# A minibinder at the surface of the ferric uptake regulation protein

The starting design is a 70-residue minibinder that rests two helices against its target, the ferric uptake regulation protein of Desulfovibrionaceae.

Target sequence: MSFITDIMKTAEQVFIEFLKENNLSMTPQRKIIVETFLETEGHFSAERLCGLVKGKASEIGQATIYRTLKLLVDSGLAESIEVGDGSALYEHSYGHDHHDHLICVHCNRKIEIYDDAIEKRQEEVASELGFKLTRHRMYLFGICPECAGQES

Starting binder sequence: RPGRRLNVRGLNFLFDLLERLAPDFSDDEIDATADRIYNAMVASNNPGQFLGNEELIEAMVREVLREIAQ

Modelled complex:
Amino acid sequence: MSFITDIMKTAEQVFIEFLKENNLSMTPQRKIIVETFLETEGHFSAERLCGLVKGKASEIGQATIYRTLKLLVDSGLAESIEVGDGSALYEHSYGHDHHDHLICVHCNRKIEIYDDAIEKRQEEVASELGFKLTRHRMYLFGICPECAGQES
Amino acid sequence: RPGRRLNVRGLNFLFDLLERLAPDFSDDEIDATADRIYNAMVASNNPGQFLGNEELIEAMVREVLREIAQ
């Protein structure tokens, strides 16, 4: 069983508990939507997810998909980012599929980063303090090369 | 050109209203009914009219529930 598969099973358990707390259940339709969501890397629109889900099960309606996305956001398994036309982009945030970010304090340019040494050190620090690290999110703030050049 | 027909606030209003007006519907029936309402809004001549307009969303919800009840 792969490490990715183990993370997806844990995320599914988190969602099932969230649904139960809200008097809802993991229907077969929701299971397909959640699995498709967790398999989709990066930022994506609700429309793109709808296309992927309908490719697997054409009978699943768009409102059902949107409702499940809303529930995923409320559960903390998804993040949404509003874009300029009032639509949203989504990304799953469970496990270590999340990337760390470098942000320019002058122009707000955002660069996703990944570094094996940083990832390992975060786990070591948590373990040294007796924590079992389940997820992390790190933001580094600085000045991008373009903004630094303008200061000169 | 197709635009967004539903935002988070509109979605919440739609489902809250369905739960109040159809309290005996199962979770699956709520989802199926919401999909029927969504499809009707998308198929209208001016789908953008529903964005941010709870009065129009409610009218559509009640119309679909009336059709189901017959």
């Amino acid at each position: 069983m792969s490490f990715i598969t183990d993370i997806m099973k844990t995320a599914e358990q988190v969602f099932i508990e969230f649904l139960k707390e809200n008097n809802l259940s993991m229907t077969p339709q929701r299971k397909i939507i959640v699995e498709t969501f967790l398999e989709t890397e990066g930022h994506f629109s609700a429309e793109r997810l709808c296309g992927l889900v309908k490719g697997k099960a054409s009978e699943i309606g768009q409102a059902t998909i949107y409702r499940t996305l809303k529930l995923l956001v409320d559960s903390g398994l998804a993040e949404s980012i509003e874009v300029g036309d009032g639509s949203a982009l989504y990304e799953h945030s469970y496990g270590h599929d999340h990337h760390d970010h470098l942000i320019c304090v002058h122009c707000n340019r955002k660069i996703e980063i990944y570094d094996d040494a940083i990832e390992k050190r975060q786990e070591e620090v948590a373990s040294e303090l007796g924590f079992k690290l389940t997820r992390h999110r790190m933001y580094l703030f600085g000045i991008c090369p373009e903004c630094a050049g303008q200061e000169s | 050109r197709p635009g967004r027909r539903l935002n988070v606030r509109g979605l919440n209003f739609l489902f809250d209203l369905l739960e109040r007006l159809a309290p005996d519907f199962s979770d699956d029936e709520i989802d199926a009914t919401a999909d029927r309402i969504y499809n009707a809004m998308v198929a209208s001549n001016n789908p953008g009219q529903f964005l941010g307009n709870e009065e129009l969303i409610e009218a559509m919800v009640r119309e679909v529930l009336r059709e189901i009840a017959q």

Every structure and binding verdict here comes from computation, not experiment.

On the binder's first helix, Leu11 lies against target Tyr66, Asn12 against target Lys70 and Phe15 against target Arg67, which also forms a salt bridge with binder Glu19. On the second helix, Asp27 and Asp31 pair with target Arg30 and Arg67, Asp35 hydrogen-bonds to the target backbone from Gln62 to Thr64, and Tyr38 meets target Gln62 and Ala63.

Each round alters the parent, meaning the best design so far. A replacement carries forward only if its variant becomes the new parent.

## Around target Ala63, Tyr66 and Arg67

Problem 1. Binder Ala34, on the second helix, just grazes target Ala63. True or false: with A34S, the binder is predicted to hold the target less well than the parent does.

Solution. False; predicted binding is far better, and this variant becomes the parent. Ser34 only brushes target Ala63 and Arg67, but binder Phe15 now reaches target Tyr66, and binder Asp16 pairs with target Lys70. The benefit may be indirect, since serine's own contacts do not explain it.

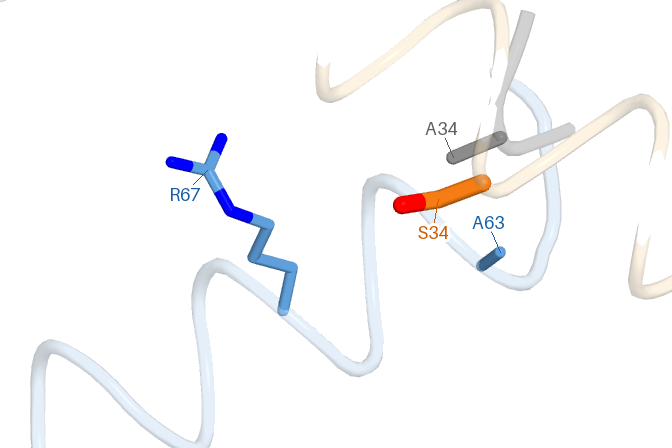
A34S beside target Ala63 and Arg67, with the old side chain gray, the new one orange and target residues blue. Dashes in these pictures mark polar contacts in a single prediction; the text counts only contacts that most of the models share.

Problem 2. Binder Leu11, on the first helix, leans on target Tyr66. Is predicted binding better after L11I, or not?

Solution. Not. It is worse. Ile11 still meets that tyrosine, so the contacts give no clear cause. Branching next to the backbone may suit this helical site less well.

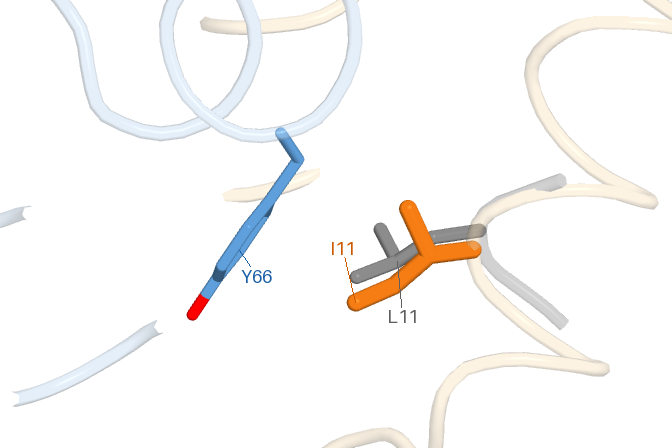
L11I beside target Tyr66.

Problem 3. Binder Ile30, on the second helix, rests against target Arg67. I'm curious: does I30D leave the target more firmly bound in the model?

Solution. No, less firmly. Asp30 keeps the contact and adds a salt bridge to that arginine, while binder Glu19 loses its own and binder Arg5 pairs with target Glu47. Another acid probably competes for an arginine already well supplied, at the cost of nonpolar packing.

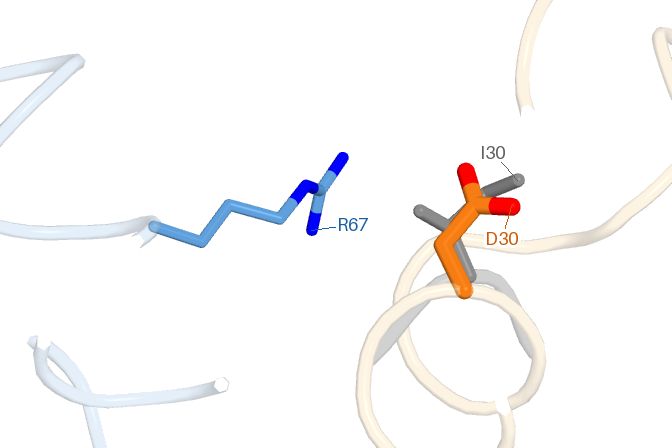
I30D beside target Arg67.

## Target Gln62 and the strand around Ala88

Problem 4. Binder Tyr38, on the second helix, touches target Gln62, Ala63 and Tyr66. True or false: Y38M weakens predicted binding.

Solution. True, it is weaker. Met38 scarcely reaches target Gln62, and the binder shifts, its Asp27 losing target Leu24 and Arg30 while its Asp31 moves from target Thr64 to Gly61. The rigid ring may brace the binder better than a flexible chain can.

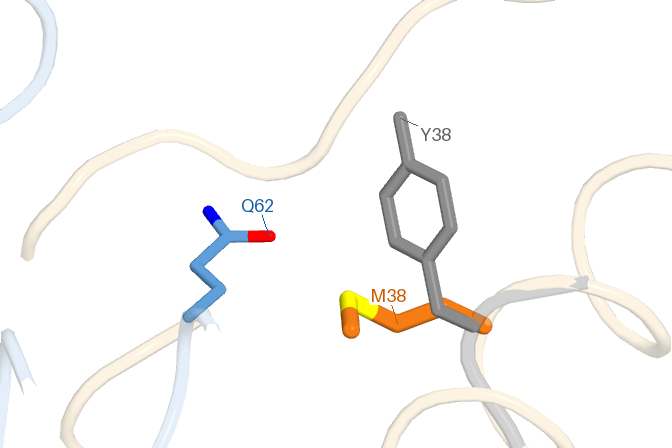
Y38M beside target Gln62, with the old binder laid onto the new pose.

Problem 5. Binder Val8, early in the first helix, touches target Ala88 and shares a backbone hydrogen bond with target Gly86. Does V8P improve computed binding, or not?

Solution. It does not; the result is worse. Pro8 lies against target Ser87 instead, and the hydrogen bond is gone. Proline has no amide hydrogen and restricts the backbone, either of which could account for this.

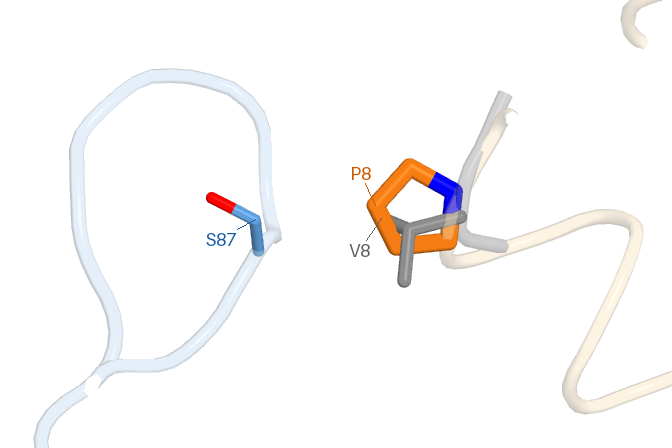
V8P beside target Ser87, with the old binder laid onto the new pose.

## Along the target helix from Gln62 to Lys70

Problem 6. On the binder's first helix, Phe15 nestles among target Ala63, Tyr66, Arg67 and Lys70, and Asp16 pairs with that lysine. I would appreciate your insight: do F15L and D16H together give a firmer predicted hold?

Solution. No, a far weaker one. Leu15 keeps only target Tyr66 and Arg67, His16 finds no lasting partner, and binder Tyr38 loses target Ala63 and Tyr66. Reduced packing and the missing charge may both matter, but this round cannot separate them.

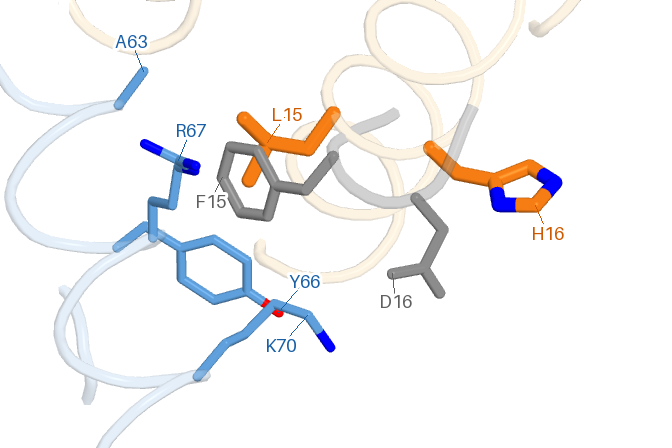
F15L and D16H with target Ala63, Tyr66, Arg67 and Lys70.

Problem 7. Binder Leu11 offers a nonpolar surface to target Tyr66. True or false: with L11R, the modelled binder no longer binds as well as the parent.

Solution. True, and by a wide margin. The model finds no reliable placement for the binder. A long, charged side chain is probably costly to bury here.

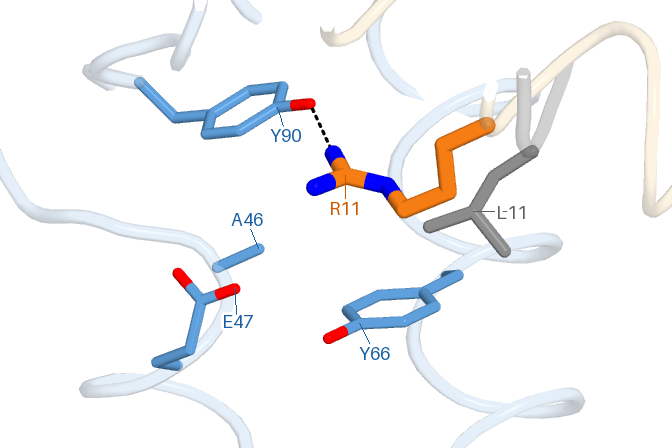
L11R with target Ala46, Glu47, Tyr66 and Tyr90.

Problem 8. Binder Val8 contacts target Gly86 and Ala88, and binder Leu11 contacts target Tyr66. Is predicted binding better with V8P plus L11F, or not?

Solution. Not. It is far worse, with no dependable arrangement of the complex. V8P is already unfavorable alone, but the further drop could come from Phe11 or from the combination.

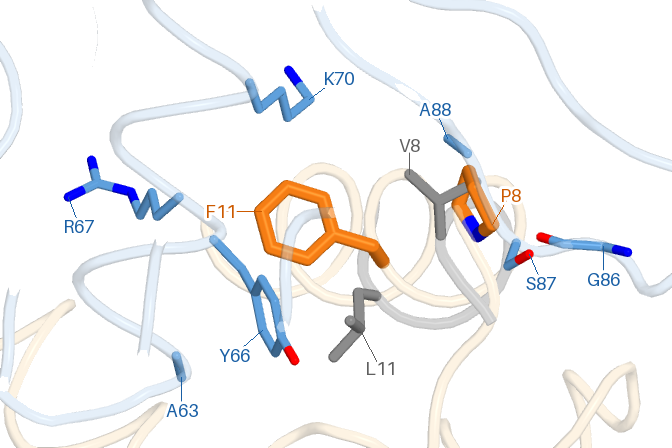
V8P and L11F laid onto the parent's pose, with target Ala63, Tyr66, Arg67, Lys70 and Gly86 to Ala88.

Problem 9. Binder Ser34 lightly touches target Ala63 and Arg67. I wonder whether S34I is expected to bind the target more firmly.

Solution. No, far less firmly, and the binder's position becomes uncertain. Isoleucine forks right beside the backbone and may put bulk where the helix has little room for it.

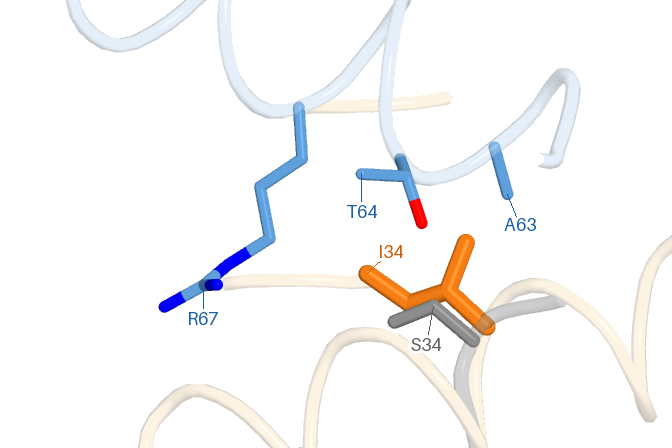
S34I laid onto the parent's pose, with target Ala63, Thr64 and Arg67.

Problem 10. Binder Ser34 again starts at the fringe of target Ala63 and Arg67. True or false: S34W lowers predicted affinity.

Solution. False; it stays about the same, and the parent keeps serine. Trp34 lies against target Ala63 and Tyr66. Nearby gains and losses may cancel: binder Asp31, for instance, picks up target Ala63 as binder Phe15 lets it go. Size alone therefore seems not to explain the isoleucine result.

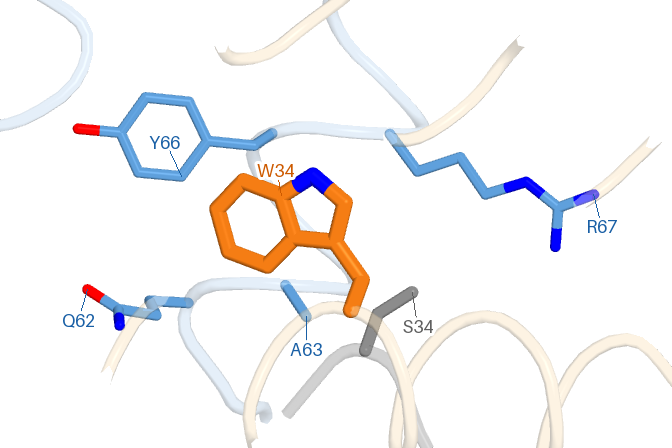
S34W with target Gln62, Ala63, Tyr66 and Arg67.

Problem 11. The ring of binder Phe15 spans target Ala63, Tyr66, Arg67 and Lys70. In your view, does F15I tighten the computed hold?

Solution. No, it loosens it. Ile15 retains only target Arg67, and binder Tyr38 parts from target Tyr66, although binder Asp27 gains a backbone hydrogen bond to the arginine. Isoleucine probably cannot cover the same surface as the ring.

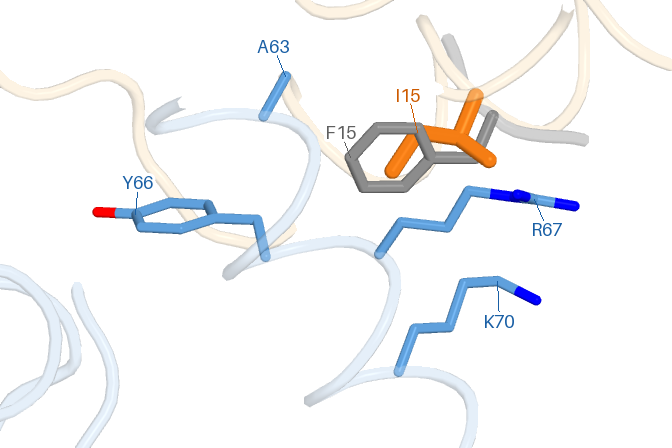
F15I with target Ala63, Tyr66, Arg67 and Lys70.

Problem 12. Binder Leu11 meets target Tyr66 from within the first helix. True or false: L11P falls short of the parent in predicted binding.

Solution. True, far short. No convincing bound arrangement emerges. Proline likely distorts the helix as well as removing leucine's reach.

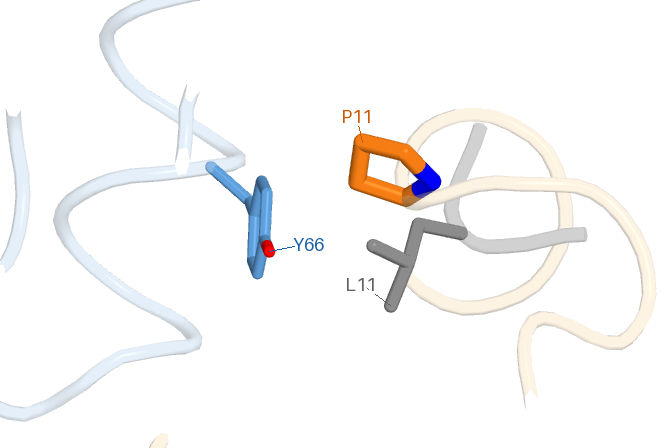
L11P beside target Tyr66.

Problem 13. Binder Asp35, on the second helix, touches target Gly61 and Ala63, and hydrogen-bonds to the target's Ala63 and Thr64 backbone and Thr64 side chain. Is modelled binding better after D35L, or not?

Solution. Not. It is far worse, and the binder cannot be placed with confidence. Aspartate appears to cap the start of a target helix, where exposed amide groups welcome a negative charge. Leucine's side chain cannot accept those hydrogen bonds.

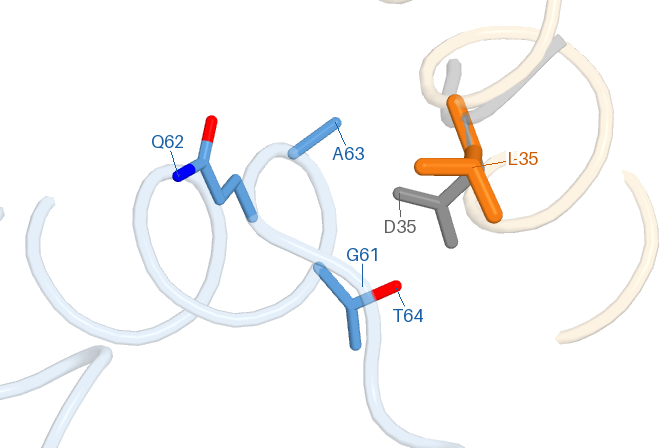
D35L with target Gly61, Gln62, Ala63 and Thr64.

Problem 14. Binder Leu11 sits against target Tyr66. I'm curious whether L11F alone gives firmer predicted binding.

Solution. Yes, far firmer, and it joins A34S in the new parent. Phe11 reaches target Ala63 as well as Tyr66. Binder Val8 also meets that tyrosine, and binder Asp27 adds a backbone hydrogen bond to target Arg67. The broader ring seems to outweigh the loss of binder Asp16's salt bridge and some of binder Tyr38's packing. The setback in round 8 thus appears to depend on having Pro8 present.

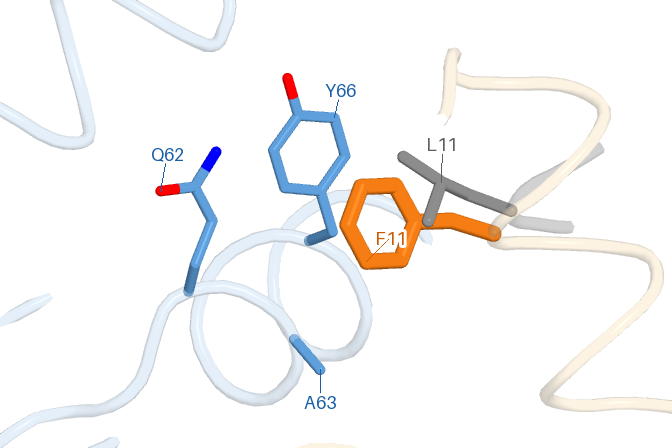
L11F with target Gln62, Ala63 and Tyr66.

## The binder's first helix and the loop before it

Problem 15. Binder Val8 now rests on target Tyr66. True or false: with V8S, the binder is expected to bind less well than the parent.

Solution. True, much less well, and the model settles on no trustworthy placement. Losing valine's nonpolar contact may unsettle this end of the helix in this particular parent.

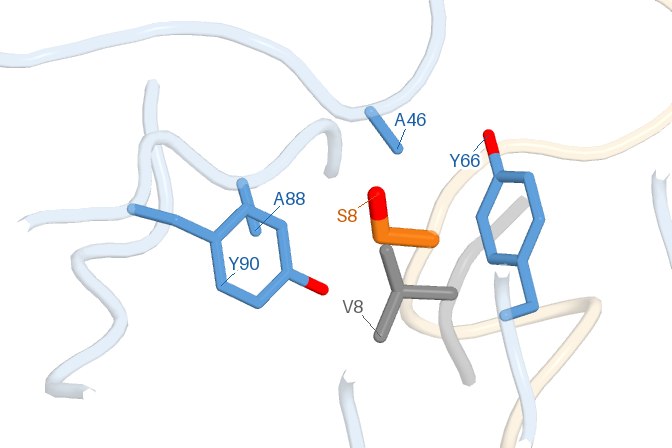
V8S with target Ala46, Tyr66, Ala88 and Tyr90.

Problem 16. Binder Val8 touches target Tyr66, while binder Glu19, farther along the helix, pairs with target Arg67. Is predicted binding better after V8S and E19P together, or not?

Solution. Better, yes, and both pass into the parent. Ser8 hydrogen-bonds to target Tyr90, while Pro19 has no stable target contact. Binder Asn7 and Arg9 hydrogen-bond to the target backbone at Asp85 and Gly86 respectively, and binder Asn12 leaves target Lys70. Compared with round 15, Pro19 makes the difference, perhaps by altering how the helix sits. The contacts do not show how, and its effect without Ser8 is unknown.

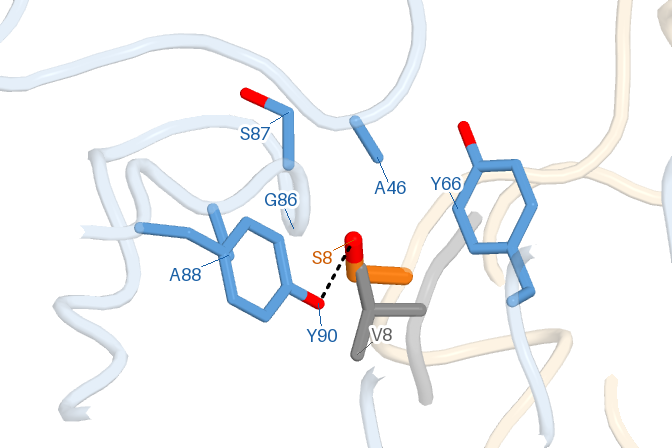
V8S in the paired variant, with target Ala46, Tyr66, Gly86, Ser87, Ala88 and Tyr90.

Problem 17. In this parent, binder Phe15 still contacts target Ala63, Tyr66, Arg67 and Lys70. I would welcome your view: does F15I now strengthen the modelled hold?

Solution. No, it weakens it greatly. Ile15 keeps only target Tyr66 and Arg67. Binder Ser8 trades target Tyr90 for Ala88, and binder Asp16 regains target Lys70. That salt bridge apparently cannot make up for the missing ring.

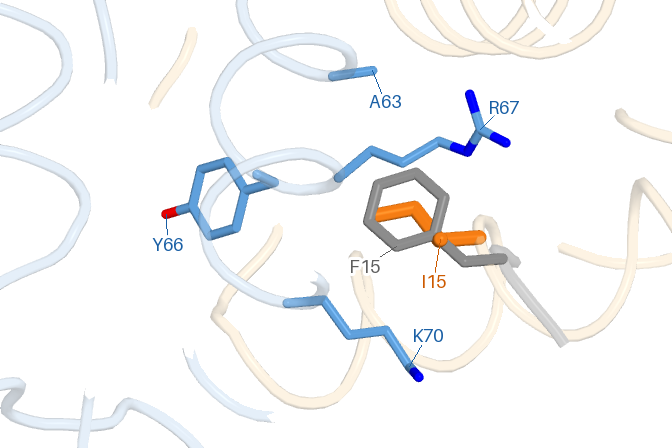
F15I with target Ala63, Tyr66, Arg67 and Lys70.

Problem 18. Binder Phe15 covers the same patch, from target Ala63 to Lys70. True or false: F15L alone reduces predicted affinity.

Solution. True, it is lower. Leu15 holds target Tyr66 and Arg67 but gives up Ala63 and Lys70. With other contacts unchanged, the ring's wider reach is the likely difference.

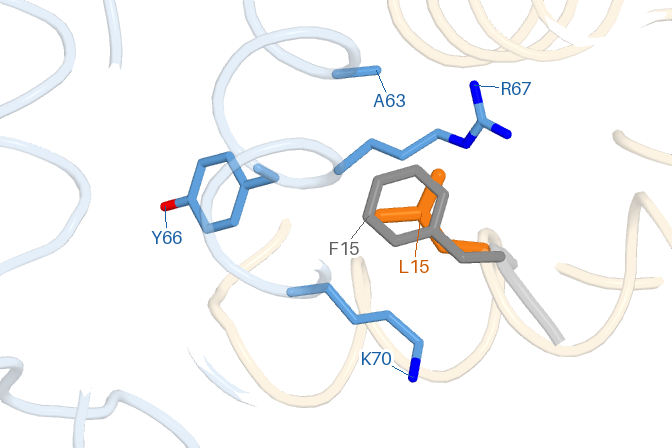
F15L with target Ala63, Tyr66, Arg67 and Lys70.

Problem 19. Binder Asn7, in the loop before the first helix, hydrogen-bonds to the backbone of target Asp85 and touches target Gly86. Is computed binding better after N7R, or not?

Solution. Not. It is far worse. Arg7 loses those contacts and merely skims target Tyr66. Binder Phe11 loses target Gln62, while binder Asn12 returns to target Lys70. A short amide probably fits this target loop where a long arginine does not.

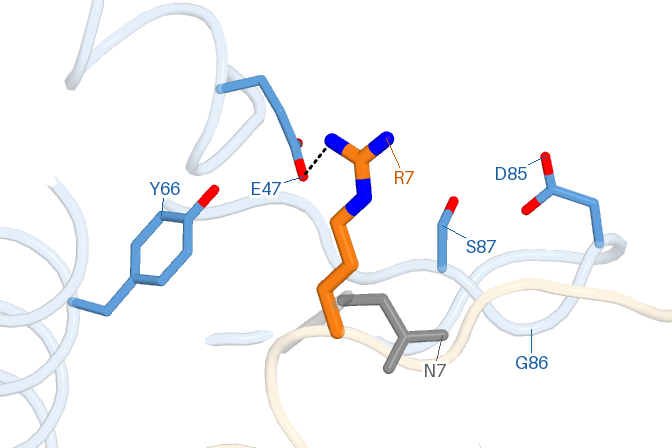
N7R with target Glu47, Tyr66, Asp85, Gly86 and Ser87.

## The whole interface

The best design overall is that of round 16, carrying V8S, L11F, E19P and A34S. It is predicted to bind far better than the starting design.

Final binder sequence: RPGRRLNSRGFNFLFDLLPRLAPDFSDDEIDATSDRIYNAMVASNNPGQFLGNEELIEAMVREVLREIAQ

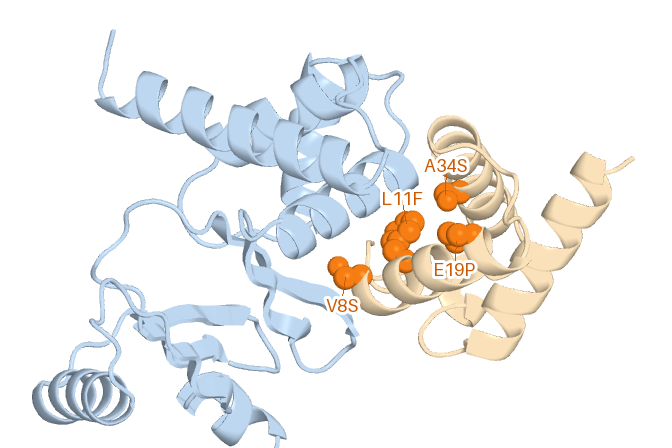
The final complex, with the target pale blue, the binder pale orange and side chains that differ from the start as orange spheres.

The predictions favor phenylalanine at binder positions 11 and 15, covering the target helix around Ala63 and Tyr66. On the second helix they favor Asp35 at the start of that target helix, nonpolar Ile30 against target Arg67, and Tyr38 beside target Gln62. Binder Asp27 and Asp31 supply acids for target Arg30 and Arg67, though no round tests them directly.

At the edge, the predictions favor a short polar Asn7 against the target's Asp85 loop, and binder Ser8 only when Pro19 accompanies it. Binder position 34 takes serine or tryptophan about equally well. The choices to avoid, by the same predictions, are proline at binder positions 8 or 11, arginine at 7 or 11, isoleucine at 11, 15 or 34, an extra acid at 30, and trading the rings at 15 and 38 or the acid at 35 for a plain nonpolar chain.